Reading the interface of a minibinder and a TonB C-terminal domain-containing protein

The target is a TonB C-terminal domain-containing protein from Mucilaginibacter, possibly just one domain of it. Every structure and every effect on binding here is a computational judgment, not a measurement.

Target sequence: MKKNNYCIKLIMMISFLALNNVPGWCIGYIKNGSQSNLQSDSDVTTGRIYRAIYNTYNNPYYWKKSLKPTFTTLKIDVSKKGSITDIRFSDSADSLFKAEFEQNIKKFRSIADQWVKSKSYKGISLLIPVYYETKYELKPTVGYDDVEFVLKFNKKAFTGNTVLLRPVTIRVLNNGNS

Starting design: MDDDDRQFTLSVVELSNGVLVIYVKDKKGEKYRFVLSKSKMKMEDLHLALLELFDKIHKFFQKKNLKQ

The two are predicted to dock like this:
């Protein structure tokens, strides 16, 4: 008698191959034209967050430093008073990936403060999945370590009140593949 | 206090056989489970599986926010 485990694993693999509609996420955040009449200031500030993350890694100088694909989660912790208390990537991000973000942390923090205020976030963690790859990676883009650590922070699996936001996908391509 | 994004309690439990389980509890106390198994999956496909997992969780709670 076959266990349900085989069926679940097979379904996930088949769905993965059949649902290759992920390309719509390749360029990060795009401002939708249909947002026009109902868009609030909070929608604009959310777009600024996504753009700030995207522009950090869609950068020729980072691309020259690292070809390693990275799947990680940016966590922004907001106190009960509505103040950001921490901004960090999960344990799947290496030191080069983190260092690049830190170079612009003051600007990012300013944008994030406005975002948190406009959304009235309080007592919550904001989770933004981030995927980075280059065209030069011809092998598997994410290792088993990245899967294990994508939601670990300081070696501790995340638990808490959260908003899980849409993933940001950053694919660094040469001029023929944008 | 709540925004248009669905707030929930998330807990991540890692199982020893290469299965990742994400438990989610909404504000009504209803519990959901999302599972990723990485056995027999090519490493080049793992990022797509992770993207799909996070996208499903996001859309699931975005849909609940619009309906409730």
């Amino acid at each position: 008698m076959k266990k349900n485990n085989y069926c679940i694993k097979l379904i996930m693999m088949i769905s993965f191959l059949a649902l290759n509609n992920v390309p719509g996420w390749c360029i990060g955040y795009i401002k939708n034209g249909s947002q026009s009449n109902l868009q609030s200031d909070s929608d604009v500030t959310t777009g600024r967050i996504y753009r700030a993350i995207y522009n950090t890694y869609n950068n020729p100088y980072y691309w020259k430093k690292s070809l390693k694909p990275t799947f990680t989660t940016l966590k922004i912790d907001v106190s009960k008073k509505g103040s950001i208390t921490d901004i960090r990537f999960s344990d799947s991000a290496d030191s080069l990936f983190k260092a690049e973000f830190e170079q612009n942390i003051k600007k990012f923090r300013s944008i994030a403060d406005q975002w948190v205020k406009s959304k009235s976030y309080k007592g919550i963690s904001l989770l933004i999945p981030v995927y980075y790859e280059t065209k030069y990676e011809l092998k598997p883009t994410v290792g088993y370590d990245d899967v294990e650590f994508v939601l670990k922070f300081n070696k501790k699996a995340f638990t808490g009140n959260t908003v899980l936001l849409r993933p940001v996908t950053i694919r660094v391509l040469n001029n023929g593949n944008s | 206090m709540d925004d248009d994004d669905r707030q929930f309690t998330l807990s991540v439990v890692e199982l020893s056989n290469g299965v990742l389980v994400i438990y989610v509890k909404d504000k009504k106390g209803e519990k959901y489970r999302f599972v990723l198994s990485k056995s027999k999956m090519k490493m080049e496909d793992l990022h797509l599986a992770l993207l799909e997992l996070f996208d499903k969780i996001h859309k699931f709670f975005q849909k609940k926010n619009l309906k409730q």

The 68-residue binder lays its first strand alongside a target strand: Phe8, Leu10 and Val12 make backbone hydrogen bonds with the target's Thr162, Gly160 and Phe158. The binder's helix rests on a largely hydrophobic target surface that includes Phe71, Tyr131, Val147 and Leu164.

1. Binder Ile22, on the second strand, touches target Leu151, while Leu46, in the helix, meets target Val142, Tyr144 and Val147. Would I22L with L46A be a gain or a loss for binding? A predicted gain, and this variant becomes the baseline. Leu22 keeps its partner, Ala46 only grazes the two valines, and binder Asp3 gains a salt bridge to target Lys119. The binder may settle better in its shifted pose, but neither mutation is tested alone.

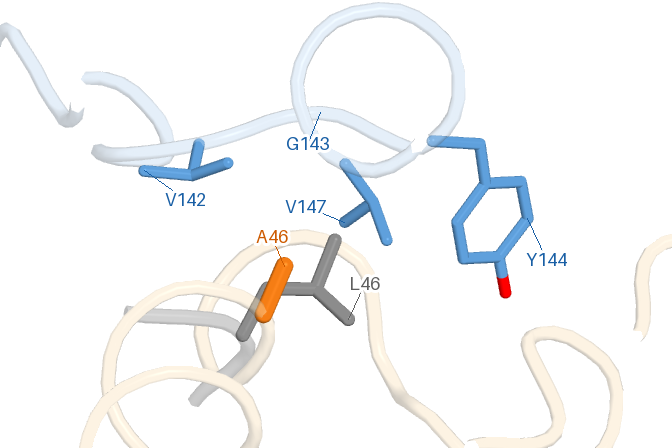
L46A beside target Val142, Tyr144 and Val147, with the old side chain gray, the new one orange and target residues blue. In every panel, a dashed line is a polar contact in that particular model; the text follows the consensus of the predictions, so the two can differ.

2. Binder Leu20, on the second strand, skims target Val147; Gln62, in the helix, has no steady partner. Is L20R with Q62D expected to increase affinity? No, a decrease is expected. Arg20 and Asp62 form salt bridges with target Glu148 and Arg166, but binder Glu14 loses its bridge to target Lys152. Exposed charge pairs may not repay the contacts they displace.

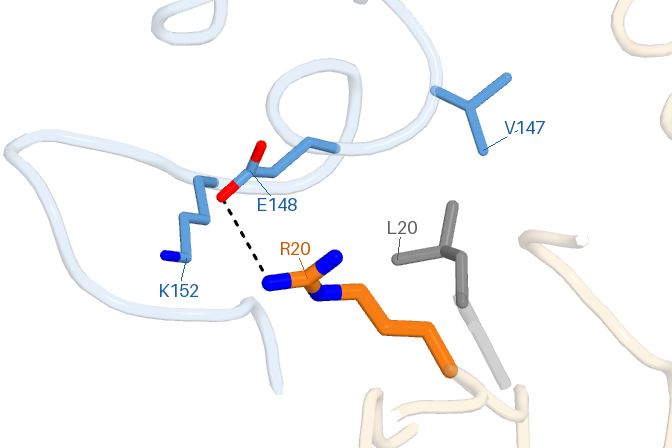
L20R near target Val147, Glu148 and Lys152.

3. Binder Val12 contacts target Leu151 and Ala157, Glu14 pairs with target Lys152, and Leu20 skims target Val147. Does combining V12S, E14F and L20Q weaken or strengthen the association? It weakens it in the model. Phe14 lies against target Glu148, Lys152 and Ala157 but cannot form a salt bridge, Ser12 loses Ala157, and Gln20 makes only glancing contact. The lost charge pair and hydrophobic packing probably outweigh the added ring.

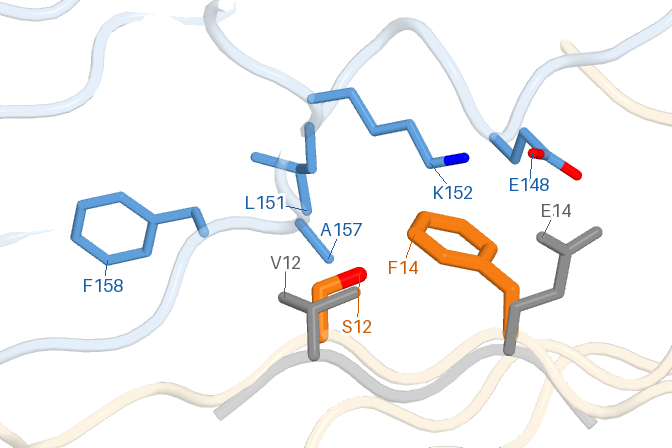
V12S and E14F near target Leu151, Lys152 and Ala157, with the old binder laid onto the new pose.

4. In the binder's helix, Ala46 grazes target Val142 and Val147, and His58 leans on target Arg166. Does the A46I, H58E variant gain or lose affinity? Neither; predicted affinity holds, and the baseline stays. Ile46 reaches target Tyr144 and Val147, while Glu58 touches Leu165 and Arg166 without a salt bridge. The extra contact brings no evident benefit.

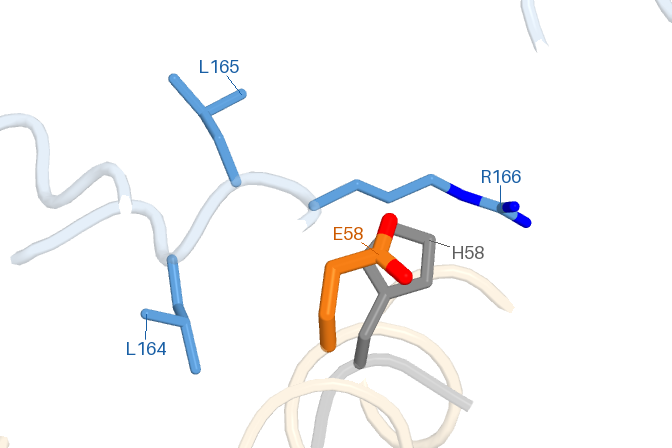
H58E near target Leu165 and Arg166, with the old binder laid onto the new pose.

5. Binder Leu20 still sits by target Val147, and His58 by target Arg166. Do L20R and H58Q make the binder stick better? No, predicted binding is far worse. No reliable bound arrangement emerges, so contacts cannot explain the drop, though both variants containing Arg20 fare poorly.

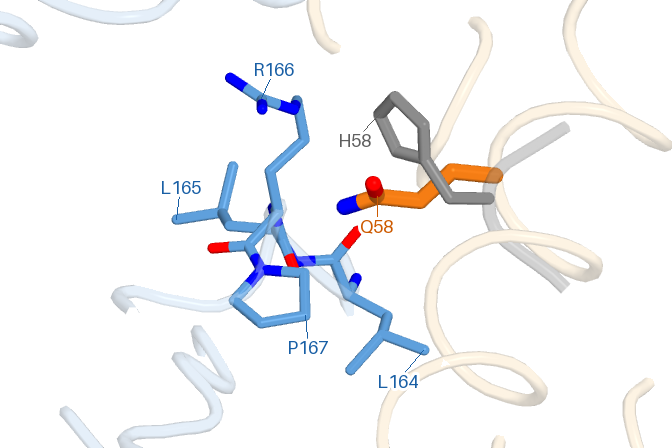
H58Q near target Leu164 and Arg166, with the variant laid onto the earlier design's pose.

6. On the binder's first strand, Thr9 hydrogen-bonds to target Asn161, and Leu10 nestles against target Phe158 and Thr162. Should we expect T9N with L10F to boost binding? No, expect a decline. Phe10 adds target Leu127, but Asn9 loses the hydrogen bond and binder Phe8 leaves target Leu164. The larger ring may unsettle its neighbours.

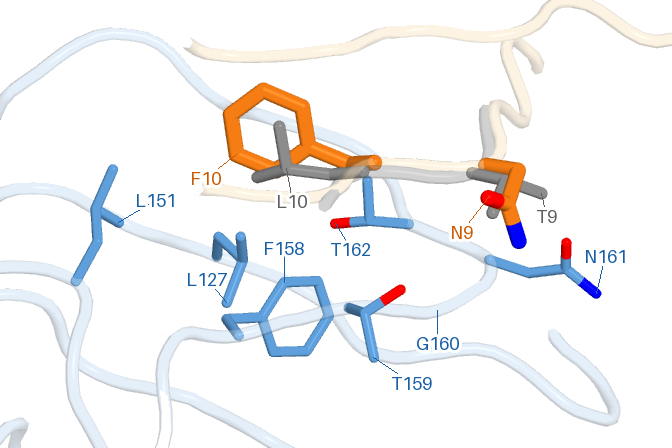
L10F and T9N near target Leu127, Phe158 and Asn161, with the old binder laid onto the new pose.

7. Along the binder's helix, Met43 touches target Tyr144, His47 meets target Tyr131 and Val142, and Glu52 has no steady partner. Would M43E, H47A and E52D together be a gain or a loss? A computed gain, giving a new baseline. Glu43 and Ala47 make only light contact and Asp52 none, but binder Leu48 now reaches Tyr131. Less bulk may let the helix reseat, though the credit cannot be divided.

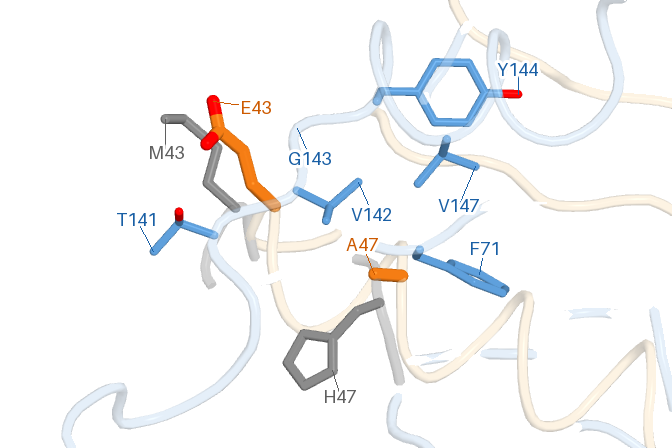
H47A and M43E near target Phe71, Val142 and Tyr144, with the old binder laid onto the new pose.

8. Binder Leu10 rests on target Phe158 and Thr162, and Ala47 brushes target Phe71 and Val147. Is L10N with A47L expected to increase affinity? No, the prediction is a decrease. Leu47 gains partners including target Tyr131 and Pro140, but Asn10 loses Phe158, and the backbone bonds at binder positions 10 and 12 disappear. Added helix contact apparently cannot offset a loosened strand.

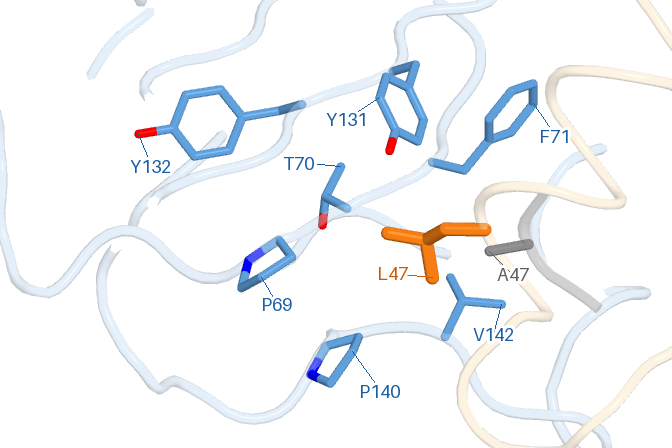
A47L near target Pro69, Tyr131 and Pro140, with the old binder laid onto the new pose.

9. Neither binder Lys31, on the third strand, nor Asp52, in the helix, touches the target steadily. Does K31Y with D52S weaken or strengthen the association? The model says it weakens it. Neither replacement finds a lasting partner, and the contacts leave the decline unexplained.

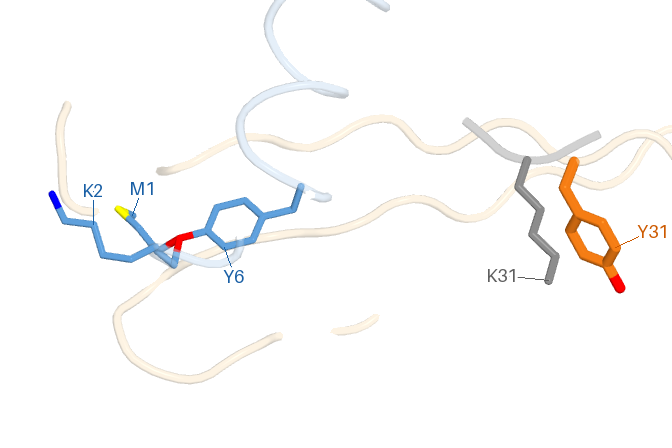
K31Y with target Met1, Lys2 and Tyr6.

10. Binder Gln7, just before the first strand, lies on target Ile124 and Val163, while Leu10 meets target Phe158 and Thr162. Does the Q7F, L10M variant gain or lose affinity? It loses a great deal of predicted affinity. Phe7 moves to target Asn161 and Met10 to target Leu151, giving up the backbone bond to Gly160. The binder's Glu14 salt bridge also breaks, suggesting that the strand has slipped.

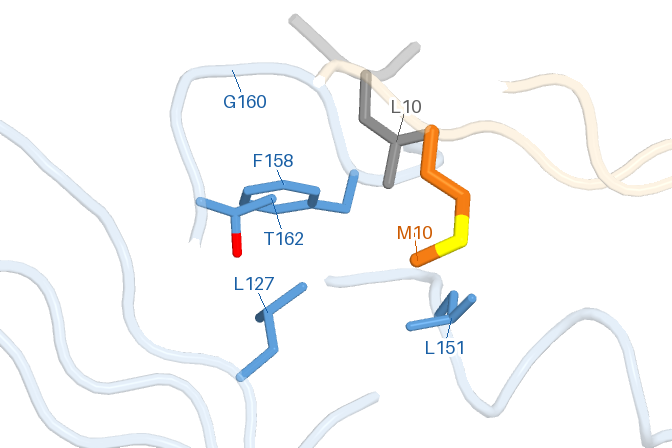
L10M near target Leu151, Phe158 and Gly160.

11. Binder Leu10 sits against target Phe158, and Phe54, in the helix, fills a patch of target Phe71, Pro129, Val150, Leu151 and Leu164. Do L10V and F54H make the binder stick better? No, modelled binding is much worse, with no dependable pose. A shorter side chain on the strand and a polar ring in an oily patch could weaken both anchors.

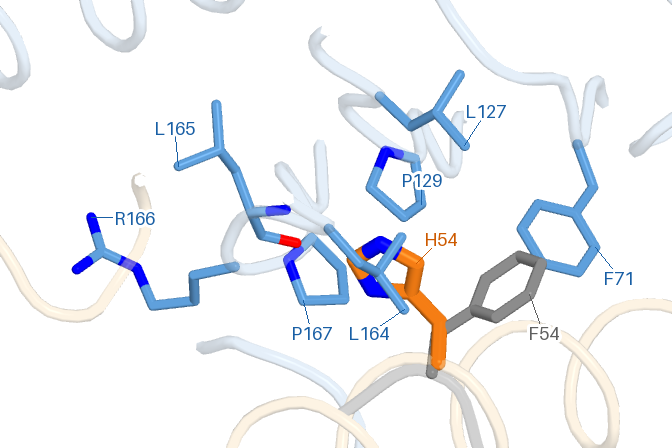
F54H near target Phe71, Pro129 and Leu164, with the variant laid onto the earlier design's pose.

12. Binder Gln7 touches target Ile124 and Val163; Lys38, in a loop, now has no steady partner. Should we expect Q7A with K38E to boost binding? No, expect about the same, so the baseline stands. Ala7 still brushes both residues and Glu38 stays free, suggesting that neither original side chain is essential.

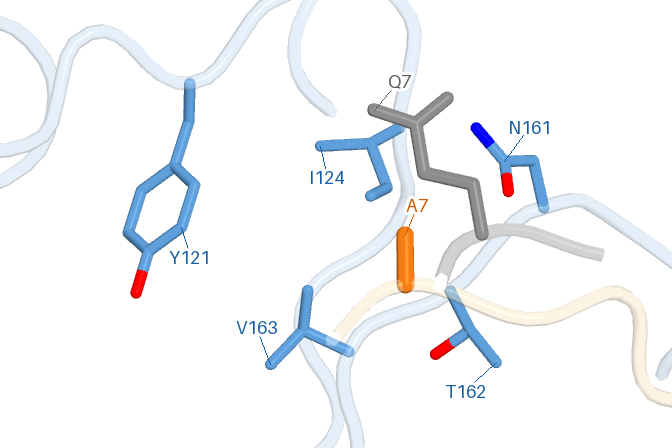
Q7A near target Ile124 and Val163.

13. Binder Leu10 contacts target Phe158 and Thr162, while Ala47 grazes target Phe71 and Val147. Would L10F with A47G be a gain or a loss? A predicted loss. Phe10 adds target Leu127 and Leu164, and Gly47 makes faint contact, but binder His58 loses its hydrogen bond to Leu164's backbone. The ring may crowd this spot, or glycine may loosen the helix.

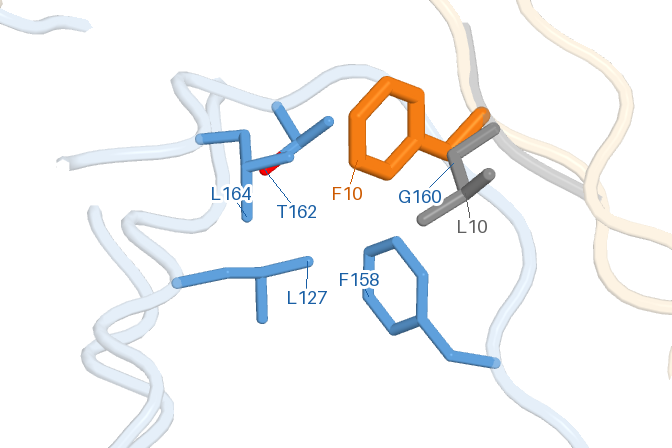
L10F near target Leu127, Phe158 and Leu164.

14. Binder Leu20 and Phe34, on the second and third strands, have no steady partners in this baseline. Is L20W with F34V expected to increase affinity? No, little change is expected, and neither is kept. Trp20 covers target Val147 and Glu148 and Val34 skims target Met12, while binder Leu22 leaves target Leu151, perhaps an even trade.

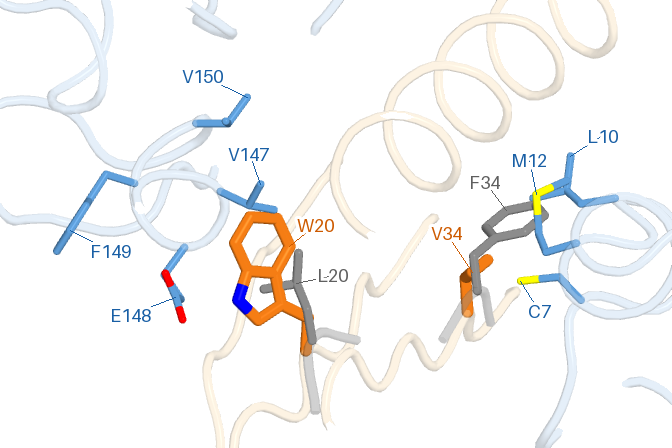
L20W and F34V near target Met12, Val147 and Glu148.

15. In the binder's helix, Leu51 touches target Phe71, Tyr131 and Pro167, Phe54 occupies the patch around target Pro129, and Asp55 meets Pro167. Does combining L51V, F54Y and D55E weaken or strengthen the association? It sharply weakens it in the model. Val51 keeps only Phe71, Tyr54 loses target Val150, and Glu55 pairs with target Arg166. That salt bridge probably cannot compensate for thinner packing and a hydroxyl in hydrophobic surroundings.

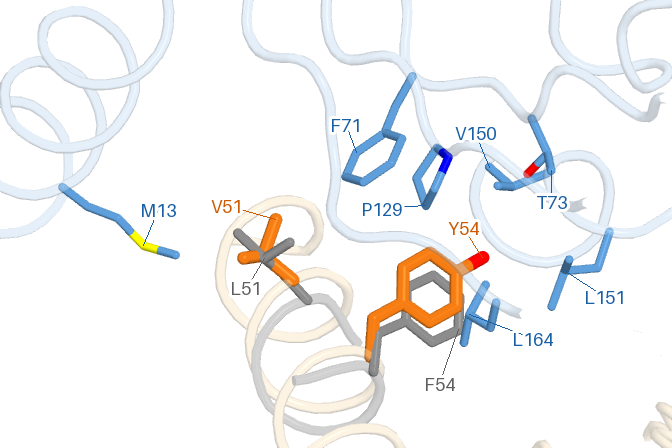
F54Y and L51V near target Phe71, Pro129 and Val150, with the old binder laid onto the new pose.

16. Binder Asp4, in the opening loop, now lacks a steady partner, and Arg33, on the third strand, brushes target Asn4 and Cys7. Does the D4E, R33Y variant gain or lose affinity? It is predicted to lose affinity. Glu4 stays free and Tyr33 grazes target Leu10 and Ile14, too little to account for the result.

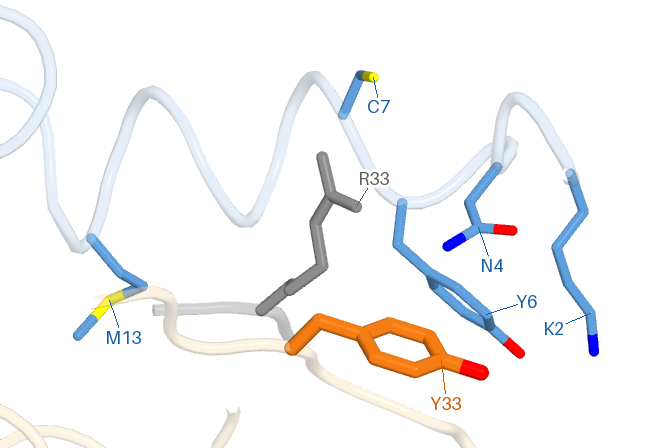
R33Y near target Asn4, Cys7 and Met13.

17. Binder Tyr23, on the second strand, makes no steady target contact, while Phe54 spans target Phe71, Pro129, Val150, Leu151 and Leu164. Do Y23N and F54L make the binder stick better? Yes, predicted binding improves greatly, and this becomes the baseline. Leu54 retains only Pro129 and Leu164, and Asn23 remains unpaired. Leucine may fit more comfortably without the polarity of histidine or tyrosine, although Y23N could contribute indirectly.

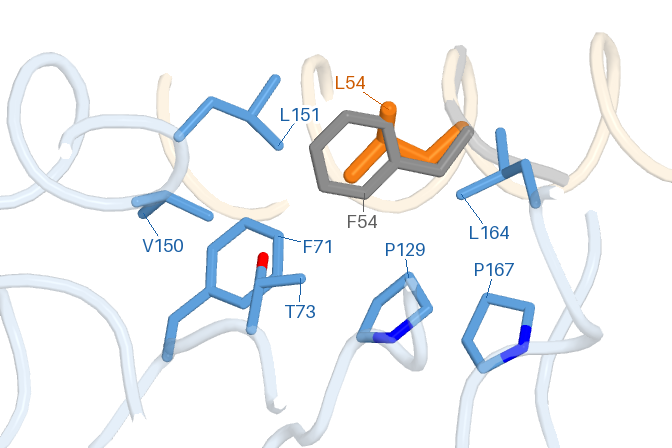
F54L near target Phe71, Pro129 and Leu164.

18. Binder Val35, on the third strand, has no steady partner, Lys38 now touches target Val147, and Leu48 meets target Tyr131. Should we expect V35T, K38L and L48Q to boost binding? No, expect no real change, so the baseline stays. Thr35 is unpaired, Leu38 keeps Val147, and Gln48 lets go of Tyr131, a contact that appears dispensable here.

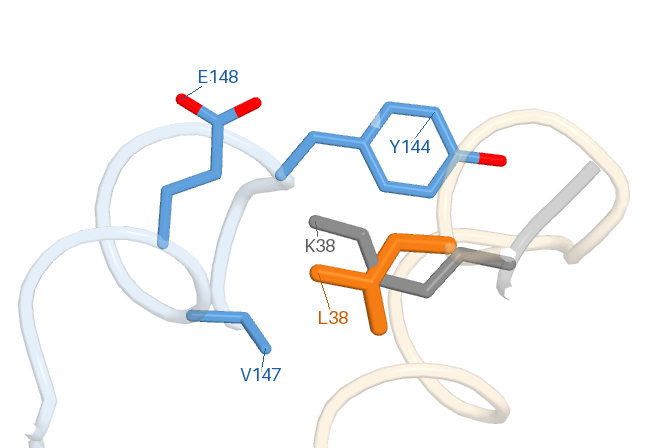
K38L near target Tyr144, Val147 and Glu148.

The best design is variant 17, carrying I22L, Y23N, M43E, L46A, H47A, E52D and F54L. Its interface is confidently modelled, and its predicted binding is far better than the start's.

Final design: MDDDDRQFTLSVVELSNGVLVLNVKDKKGEKYRFVLSKSKMKEEDAALALLDLLDKIHKFFQKKNLKQ

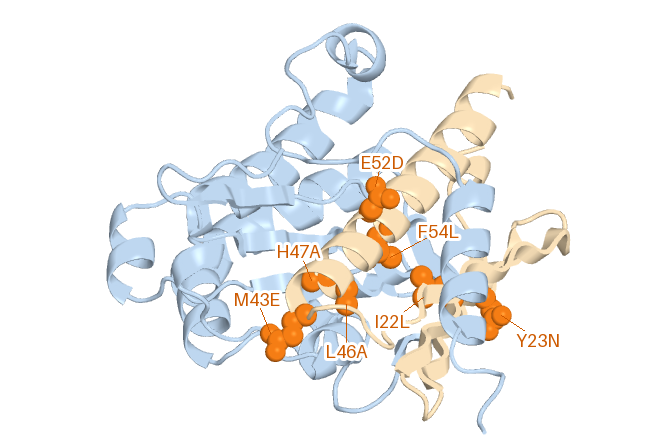
The final complex, with the target pale blue, the binder pale orange and side chains that differ from the start as orange spheres.

The predictions favor two anchors, though every variant combines mutations, so individual preferences are inferences. One is the binder's first strand, with hydrophobic Phe8, Leu10 and Val12 paired to target Thr162, Gly160 and Phe158, and acidic Glu14 beside target Lys152. Every variant replacing Leu10 fares worse. The other is the helix, with leucines at binder positions 50, 51 and 54 covering target Phe71, Tyr131, Pro129 and Leu164. Alanine suffices at binder positions 46 and 47, while 7, 38 and 48 tolerate some change.

The predictions disfavor polar rings at binder position 54, arginine at 20, and new salt bridges or extra bulk that cost existing strand pairing or packing. This target appears to want a well-paired strand and a helix faced with moderately sized, nonpolar side chains.